# Substitutions in a nanobody against a bacterial anti-sigma factor antagonist

Target, a bacterial anti-sigma factor antagonist: MDTQIRTEQGIDIITLHGHLDTRSSPAVQAAVLPRVTAKGKMILDLREVSYMSSAGLRVLLSLYRHTSNQQGALVLVGVSEEIRDTMEITGFWNFFTACASMDEALRILGSESA

Starting nanobody (VHH): QVQLVESGGGLVQAGGSLRLSCAASGYIDSITIMGWFRQAPGKEREGVAAMFLGDGPALYADSVKGRFTISRDKGKNTVYLQMDSLKPEDTATYYCAAYTFDVAGELLFHWGQGTQVTVSS

Backbone model:
């Protein structure tokens, strides 16, 4: 698992590569949760995430909770069909804002430029 | 084991209200999230509302925001779903759910037998 973090137009973009599972989830959570700020905007780029366990889902839920507590926004990009199916079966899919492309995510969160 | 008991379902006219209850018992010390899911005939299961049993806001599906309110009894592992301004499209079986972590720290999902909500036009 590789985690890259950058900021574009005041939006934090976290890009994950590999498997989001029991082994990788603690490090990912430790890297990402501290980046949640008051009214902050965050994109979690999952286009290169091929597998997510229930530990990975816990990271997503923790991130959603912390973002909501800070009055912020979170968009997921590139969730694979397999990962989406897992989120639908557990009932969490419809809580997240998700889209297929980075451009769409930036548009959703870039309402400041409008 | 975690046991979940739902109650409060029934038949109601559109615009009406219902309040669902869910009591959790058994090995409840590790429950971190409780919530409600629904499934209508021929449709996929969807989350309706959930809450962390610690701090944090409730989570709502967009289709129910402003109409449904999830709450809990302080000091009990009981959650409620107040459903106001009900619409025929809210007709579904509603399941209470609880999320726990096992000894390895993996998230486990538990749900009850469900309670039917039918909203007539």
């Amino acid at each position: 698992m590789d985690t890259q973090i950058r900021t574009e137009q005041g939006i934090d973009i976290i890009t994950l590569h590999g498997h989001l599972d029991t082994r990788s989830s603690p490090a990912v959570q430790a890297a990402v949760l501290p980046r949640v700020t008051a009214k902050g905007k965050m994109i979690l780029d999952l286009r290169e995430v091929s597998y997510m366990s229930s530990a990975g889902l816990r990271v997503l839920l923790s991130l959603y909770r912390h973002t909501s507590n800070q009055q912020g926004a979170l968009v997921l990009v590139g969730v694979s069909e397999e990962i989406r199916d897992t989120m639908e079966i557990t009932g969490f899919w419809n809580f997240f804002t998700a889209c297929a492309s980075m451009d769409e995510a930036l548009r959703i969160l870039g309402s400041e430029s409008a | 084991q975690v046991q979940l008991v739902e109650s409060g379902g029934g038949l109601v006219q559109a615009g009406g209200s219902l309040r669902l209850s869910c009591a959790a018992s058994g090995y409840i010390d590790s429950i971190t999230i409780m919530g409600w899911f629904r499934q209508a005939p021929g449709k996929e299961r969807e989350g309706v509302a959930a809450m962390f049993l610690g701090d944090g806001p409730a989570l709502y599906a967009d289709s129910v925001k402003g109409r449904f309110t999830i709450s809990r009894d302080k000091g009990k592992n009981t959650v409620y779903l107040q459903m106001d301004s009900l619409k025929p499209e809210d007709t579904a079986t509603y399941y209470c759910a609880a999320y726990t972590f096992d000894v390895a720290g993996e998230l486990l999902f538990h749900w009850g037998q469900g309670t039917q909500v039918t909203v007539s036009s």

The site was largely helical. It comprised target residues S54, A55, L57, R58, L61, Y64, R65, S68, E88, I89, T90, F92, N94 and F95, with T22, S53 and G91 in loops. Numbering is sequential along each chain.

All structures and effects were computed, and none was measured by experiment. Each mutant of the binder was compared with the parent sequence, meaning the best design up to that point.

## 1. A50T and F101W

A50T added a hydroxyl in CDR2, and F101W enlarged a CDR3 ring. The starting design had no reliable pose, so neither old residue had assignable contacts. I'd call the pair a loser for predicted binding. The mutant also lacked a reliable pose, leaving the decline unexplained, and the parent sequence was kept.

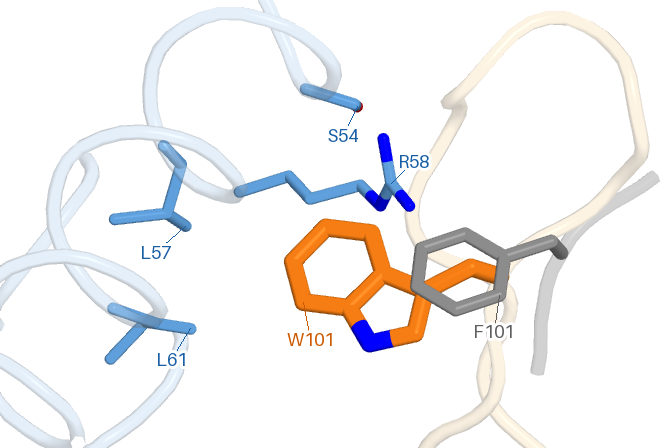
F101W near target S54, L57, R58 and L61, with the old side chain gray, the new one orange and target residues blue. Throughout, dashed lines are the polar contacts of just the one model drawn; the text follows the consensus of the predictions, so the two can differ.

## 2. F52Q and F101W

F101W was next paired with F52Q, which replaced a CDR2 ring with a polar amide. Again the old contacts were unknown. With these substitutions, predicted affinity decreased. No dependable pose emerged, and both were dropped. F101W was common to both mutants so far, but had not been tested alone.

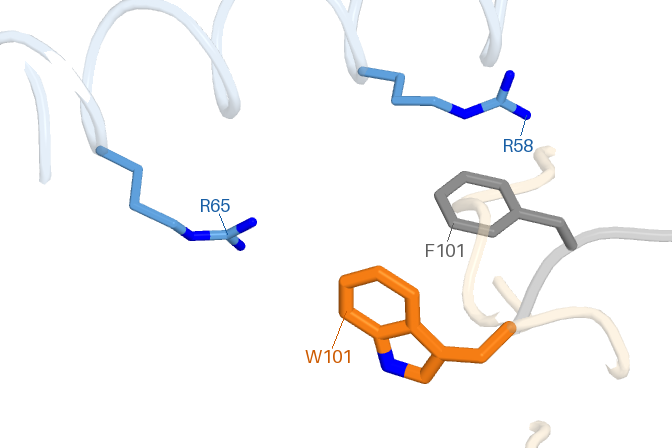
F101W near target R58 and R65.

## 3. F52W and A58T

Two CDR2 residues without assignable contacts were enlarged, F52 to tryptophan and A58 to threonine. On this prediction, the pair made binding stronger, and it was carried forward. The binder now had a defined pose, with W52 against target L61 and R65, while T58 made no consistent contact. A broad indole suits a leucine and the aliphatic stem of an arginine, although its contribution was not separated from that of T58.

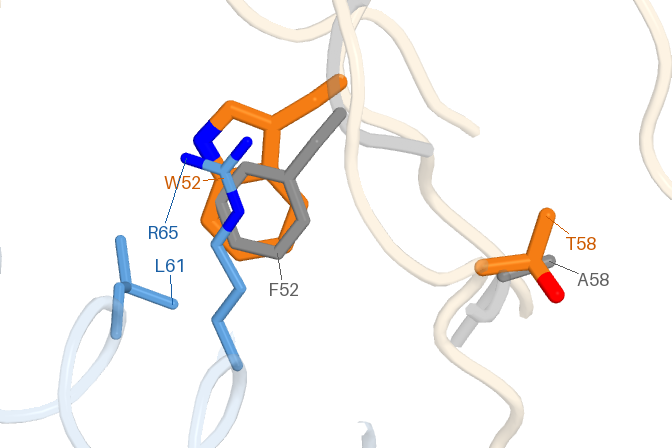
F52W and A58T with target L61 and R65.

## 4. L59R and F101M

L59 in CDR2, which lay against target Y64 and F95, became arginine. F101, which rested on target R58, became methionine. Swapping these in left a much weaker predicted binder, with no reliable pose. A charge in an aromatic patch and the loss of a flat ring against arginine could each have been costly. Neither was kept.

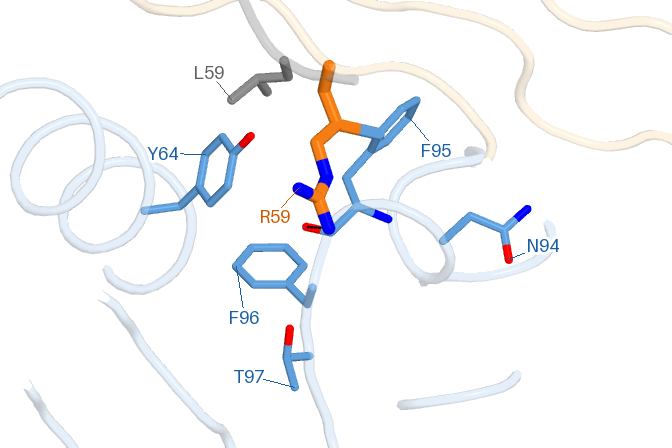
L59R near target Y64, N94, F95, F96 and T97.

## 5. A50L and L59I

A50, which touched target F95, grew to leucine, and L59, against target Y64 and F95, became isoleucine. The mutant roughly matched the parent sequence in predicted binding and did not replace it. L50 reached target F92 as well as F95, and I59 kept both neighbors, but binder Y99 no longer packed against target T90. The gain and loss may have canceled.

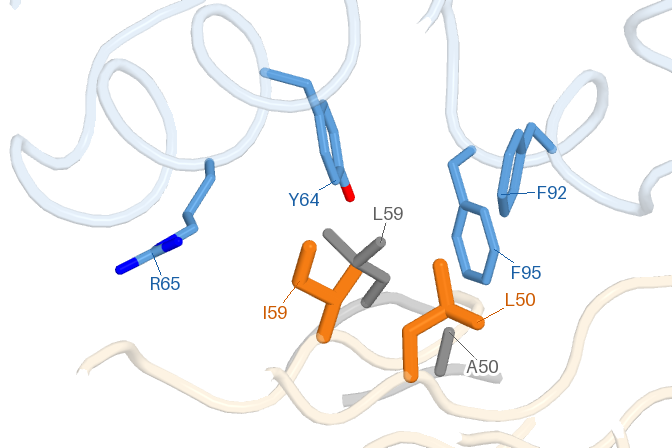
L59I and A50L with target Y64, R65, F92 and F95.

## 6. A104S

A104 in CDR3, which only grazed target T22, became serine. I'd call this neutral for predicted binding. S104 grazed T22 in the same way, and its hydroxyl apparently found no partner at this edge of the site. The parent sequence stayed unchanged.

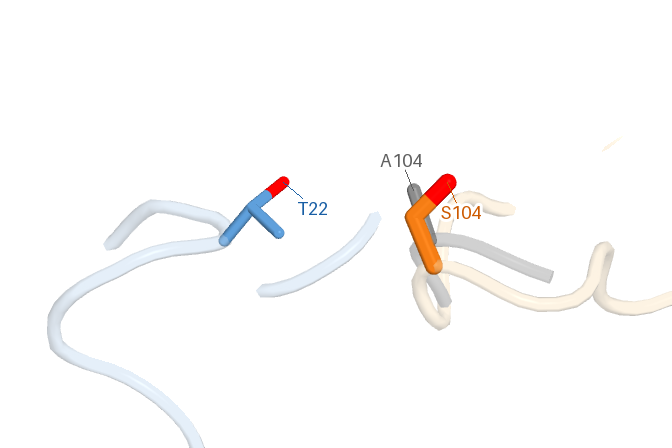
A104S beside target T22.

## 7. L59F and L107P

L59, against target Y64 and F95, became phenylalanine, while L107 in CDR3, against target S54, became proline. Predicted affinity fell sharply, and the pose became uncertain. The ring may have crowded the target's aromatics, or proline may have distorted CDR3. Both substitutions were discarded.

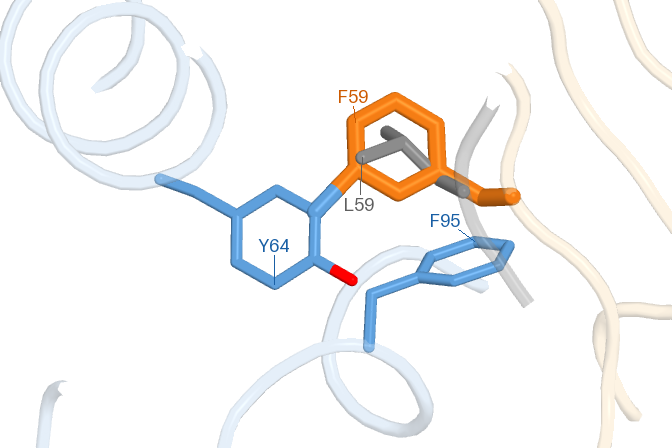
L59F near target Y64 and F95.

## 8. P57G and E106G

Glycine replaced P57 in CDR2 and E106 in CDR3. P57 had lain against target R65 and S68. E106 had hydrogen-bonded to target T22 and S53 and to the backbone of S54 and A55, also packing against those last two. On this prediction, the pair strengthened binding and became part of the parent sequence.

G57 only brushed target R65, but binder D55 exchanged a backbone hydrogen bond to that arginine for a salt bridge. The backbones of G105 and G106 hydrogen-bonded to target S54, and F101 also reached it, while A50 left target F95. The glycines may have let both loops settle more favorably, outweighing the lost side-chain contacts.

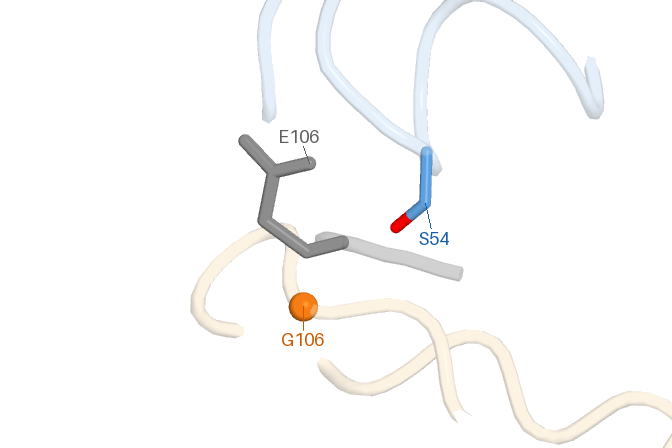
E106G beside target S54.

## 9. G57Q and Y99G

G57, at the fringe of target R65, became glutamine. Y99 in CDR3, which packed against target T90 and F92 and hydrogen-bonded to the T90 backbone, became glycine. Swapping in the pair left a far weaker predicted binder without a dependable pose, so it was dropped. Removing the tyrosine plausibly left a gap, though Q57 may have contributed.

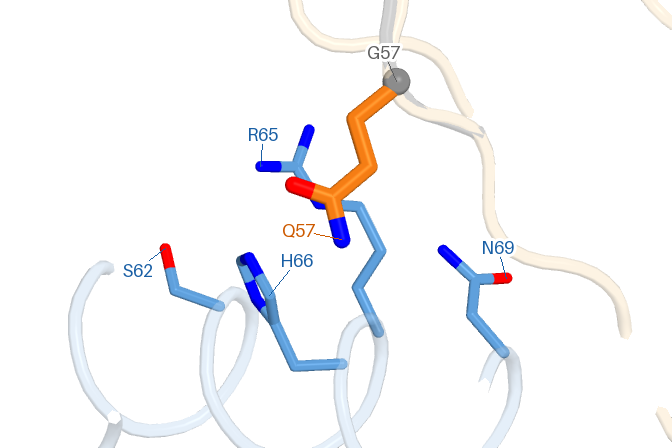
G57Q near target S62, R65, H66 and N69.

## 10. L59S

L59 alone was changed, from a leucine against target Y64 and F95 to a small, polar serine. The mutant was predicted to underperform the parent sequence by a wide margin and was not kept. S59 touched only Y64, and the pose shifted. Binder I33 gained target F92, but W52 lost target L61 and L107 lost target S54. Together with the arginine, isoleucine and phenylalanine mutants, this suggested that position 59 needed a medium-sized aliphatic side chain.

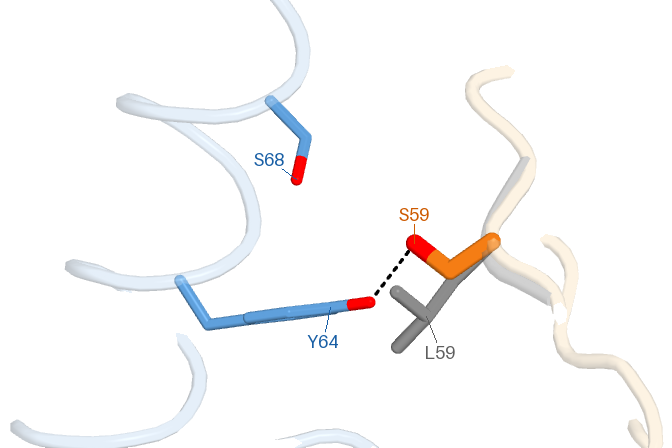
L59S with target Y64 and S68.

## 11. Y99F and A104S

Y99F removed the hydroxyl from the residue that bonded to the target T90 backbone and packed against T90 and F92. A104S again altered the fringe near target T22. I'd call this pair a loser for predicted binding, and it was set aside.

F99 retained only target F92, and S104 still just grazed T22. Framework residue F37 gained target G91 and F92, but binder R45 lost its hydrogen bond to the target I89 backbone. Since A104S had been neutral in an earlier parent sequence, the missing hydroxyl was the likelier cause.

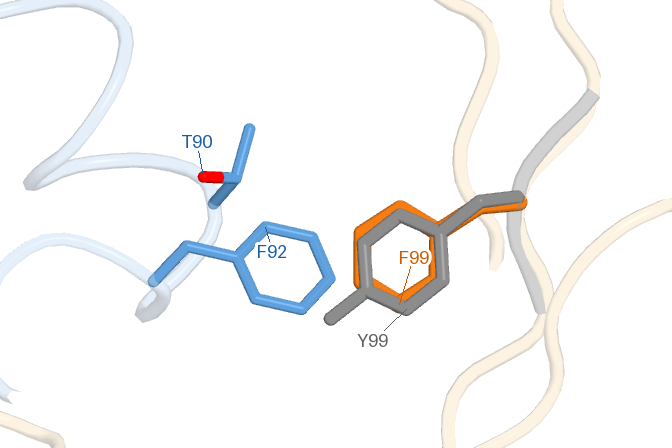
Y99F with target T90 and F92.

## 12. I33L

I33 in CDR1, in marginal contact with target L61, became its isomer leucine. Predicted affinity increased, and the substitution was carried forward. L33 packed against target F92. Binder R45 gained target G91, W52 gained target R58 and L59 gained target L61, while G105 lost its bond to target S54. Moving the branch one carbon outward probably fitted the hydrophobic surface better.

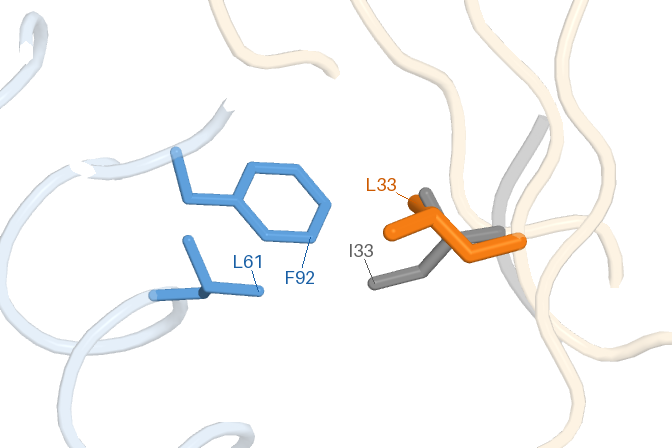
I33L with target L61 and F92.

## 13. D102L and V103P

In CDR3, D102 became leucine and V103 became proline. They had only skimmed target R58 and S54, respectively. On this prediction, the pair made binding stronger, and it entered the parent sequence.

L102 had no consistent target contact, and P103 just brushed target T22. However, the G105 backbone regained hydrogen bonding to target S54, including a backbone-to-backbone bond, while L107 lost target T90 and F109 lost target I89. The benefit probably came through loop shape, though it could not be assigned to either substitution.

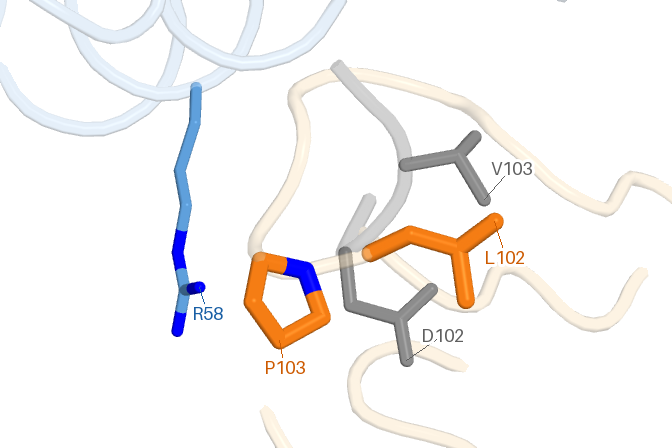
D102L and V103P near target R58.

## 14. Y99V

Valine replaced Y99, which still bonded to the target T90 backbone and packed against T90 and F92. Swapping it in left a much weaker predicted binder, which was dropped. V99 kept only F92, and the pose moved. Binder F37 met target G91, F92 and F95, but R45 lost target I89 and G91, and L59 lost target L61. Hydrophobicity without tyrosine's reach and hydroxyl seemed insufficient.

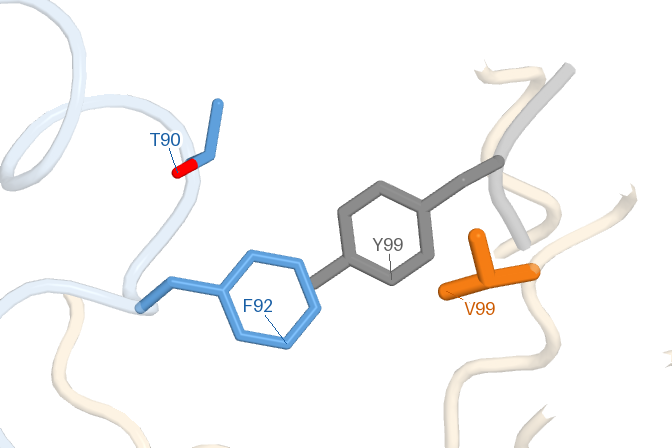
Y99V with target T90 and F92.

## 15. Y99N

The same tyrosine, with its contacts to target T90 and F92, became asparagine. This mutant was predicted to fall far short of the parent sequence and was not kept. It had no reliable pose. An amide can donate a hydrogen bond, but this one was probably too short to replace the hydroxyl, and it offered no ring for packing.

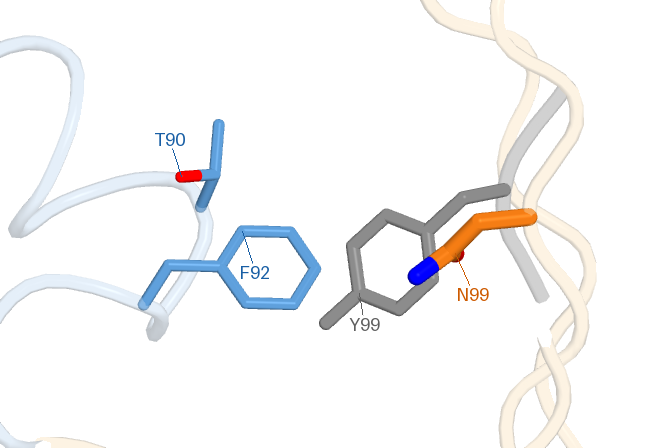
Y99N near target T90 and F92.

## 16. G105L

G105 in CDR3, whose backbone hydrogen-bonded to target T22 and S54, became leucine. I'd call this a loser for predicted binding, so glycine stayed. L105 made no consistent target contact, and the return of L107 to target T90 did not compensate. A side chain here probably disfavored the close backbone approach that glycine allowed.

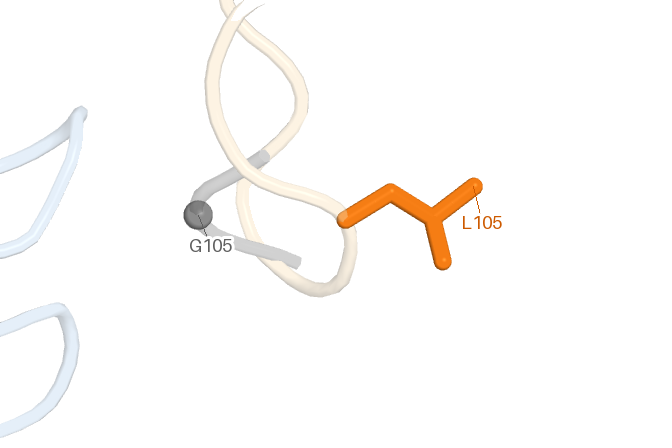
G105L, with no target residue near enough to be drawn.

## 17. G105E and G106Y

G105 became glutamate and G106 became tyrosine. Both glycine backbones had bonded to target S54, and that of G105 also to target T22. Predicted affinity decreased, and the pair was discarded.

E105 hydrogen-bonded to target T22, S53 and S54, but pressed against the like-charged target D21. Y106 hardly touched S54. Binder F109 regained target I89, while F101 lost target L57. Repulsion and the loss of glycine's backbone fit may have outweighed the added polar contacts.

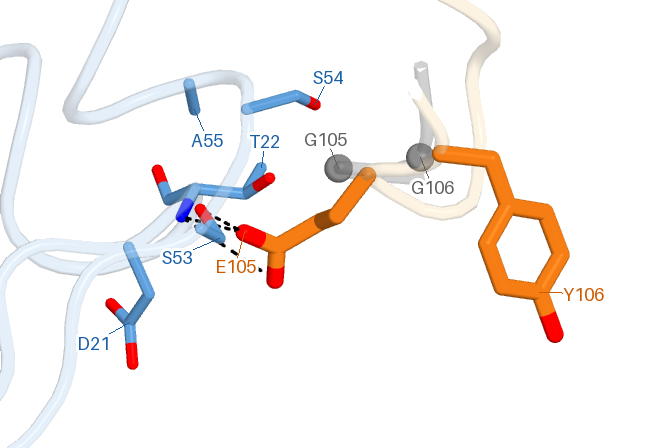
G105E and G106Y with target D21, T22, S53, S54 and A55.

## 18. D55P and F101V

D55 in CDR2, salt-bridged to target R65, became proline. F101, lying across target S54, L57 and R58, became valine. On this prediction, binding became far weaker, and no trustworthy pose remained. Losing either the charge pair or the broad ring could account for this. Neither substitution was kept.

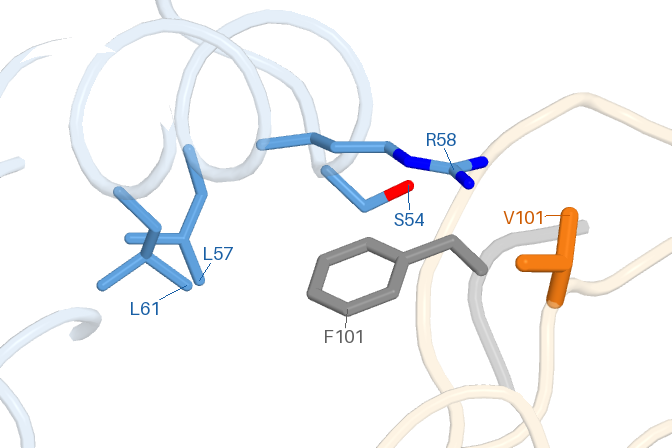
F101V near target S54, L57, R58 and L61.

## 19. W52A and F109K

W52, covering target R58, L61 and R65, was cut back to alanine. F109 in CDR3, against target T90, became lysine. Swapping in the pair left a much weaker predicted binder with an uncertain pose, and it was dropped. Two aromatic packing surfaces were removed together, so their shares in the loss were unknown.

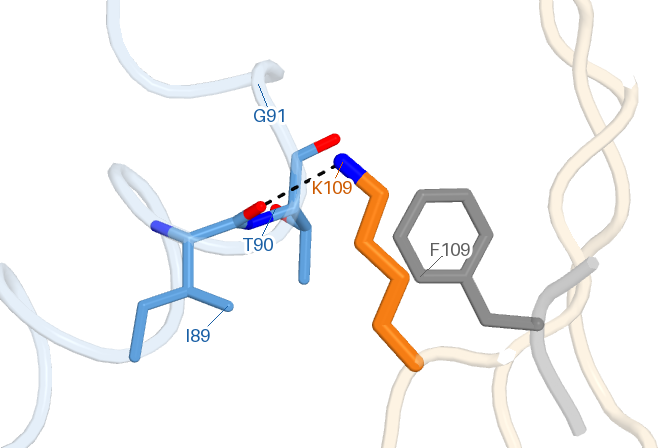
F109K near target I89, T90 and G91.

## The best design and what the target favored

The best design came from mutant 13 and carried I33L, F52W, P57G, A58T, D102L, V103P and E106G. It had a confidently modelled interface and was predicted to bind far better than the start.

Final sequence: QVQLVESGGGLVQAGGSLRLSCAASGYIDSITLMGWFRQAPGKEREGVAAMWLGDGGTLYADSVKGRFTISRDKGKNTVYLQMDSLKPEDTATYYCAAYTFLPAGGLLFHWGQGTQVTVSS

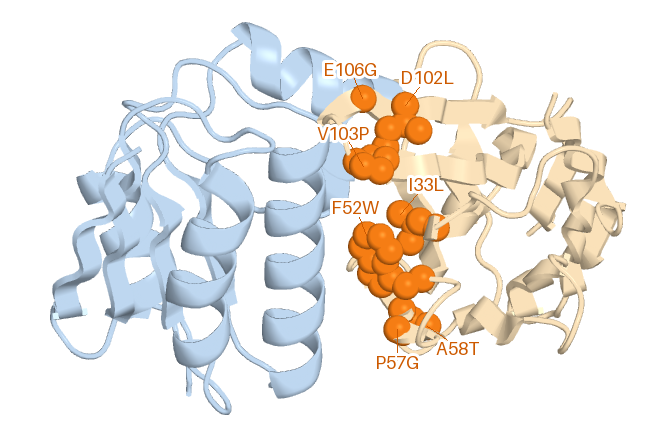
The whole final complex, with the target pale blue, the binder pale orange and side chains that differ from the start as orange spheres.

The binder's framework also contributed. R45 bonded to the target I89 backbone, G47 to target G91 and N94, and Y60 to target Y64, while E46 packed against target N94 and A61 against target F95. Binder E44 sat near the like-charged target E88, a possible liability that went untested.

The predictions favored covering the target's hydrophobic surface with well-fitted side chains: leucine at 33 against target F92, and a medium aliphatic residue at 59 against target Y64 and F95. Position 99 favored tyrosine, with a ring for target T90 and F92 and a hydroxyl for the T90 backbone. The best design also placed W52 over target R58, L61 and R65, D55 opposite target R65, F101 across target S54, L57 and R58, and F109 on target T90, although these were only changed in pairs. Near target T22 and S54, the predictions favored backbone hydrogen bonds from glycines at 105 and 106. They argued against replacing Y99, making position 59 polar, stripping the aromatic contacts, adding bulk to those glycines, or placing an acid beside target D21.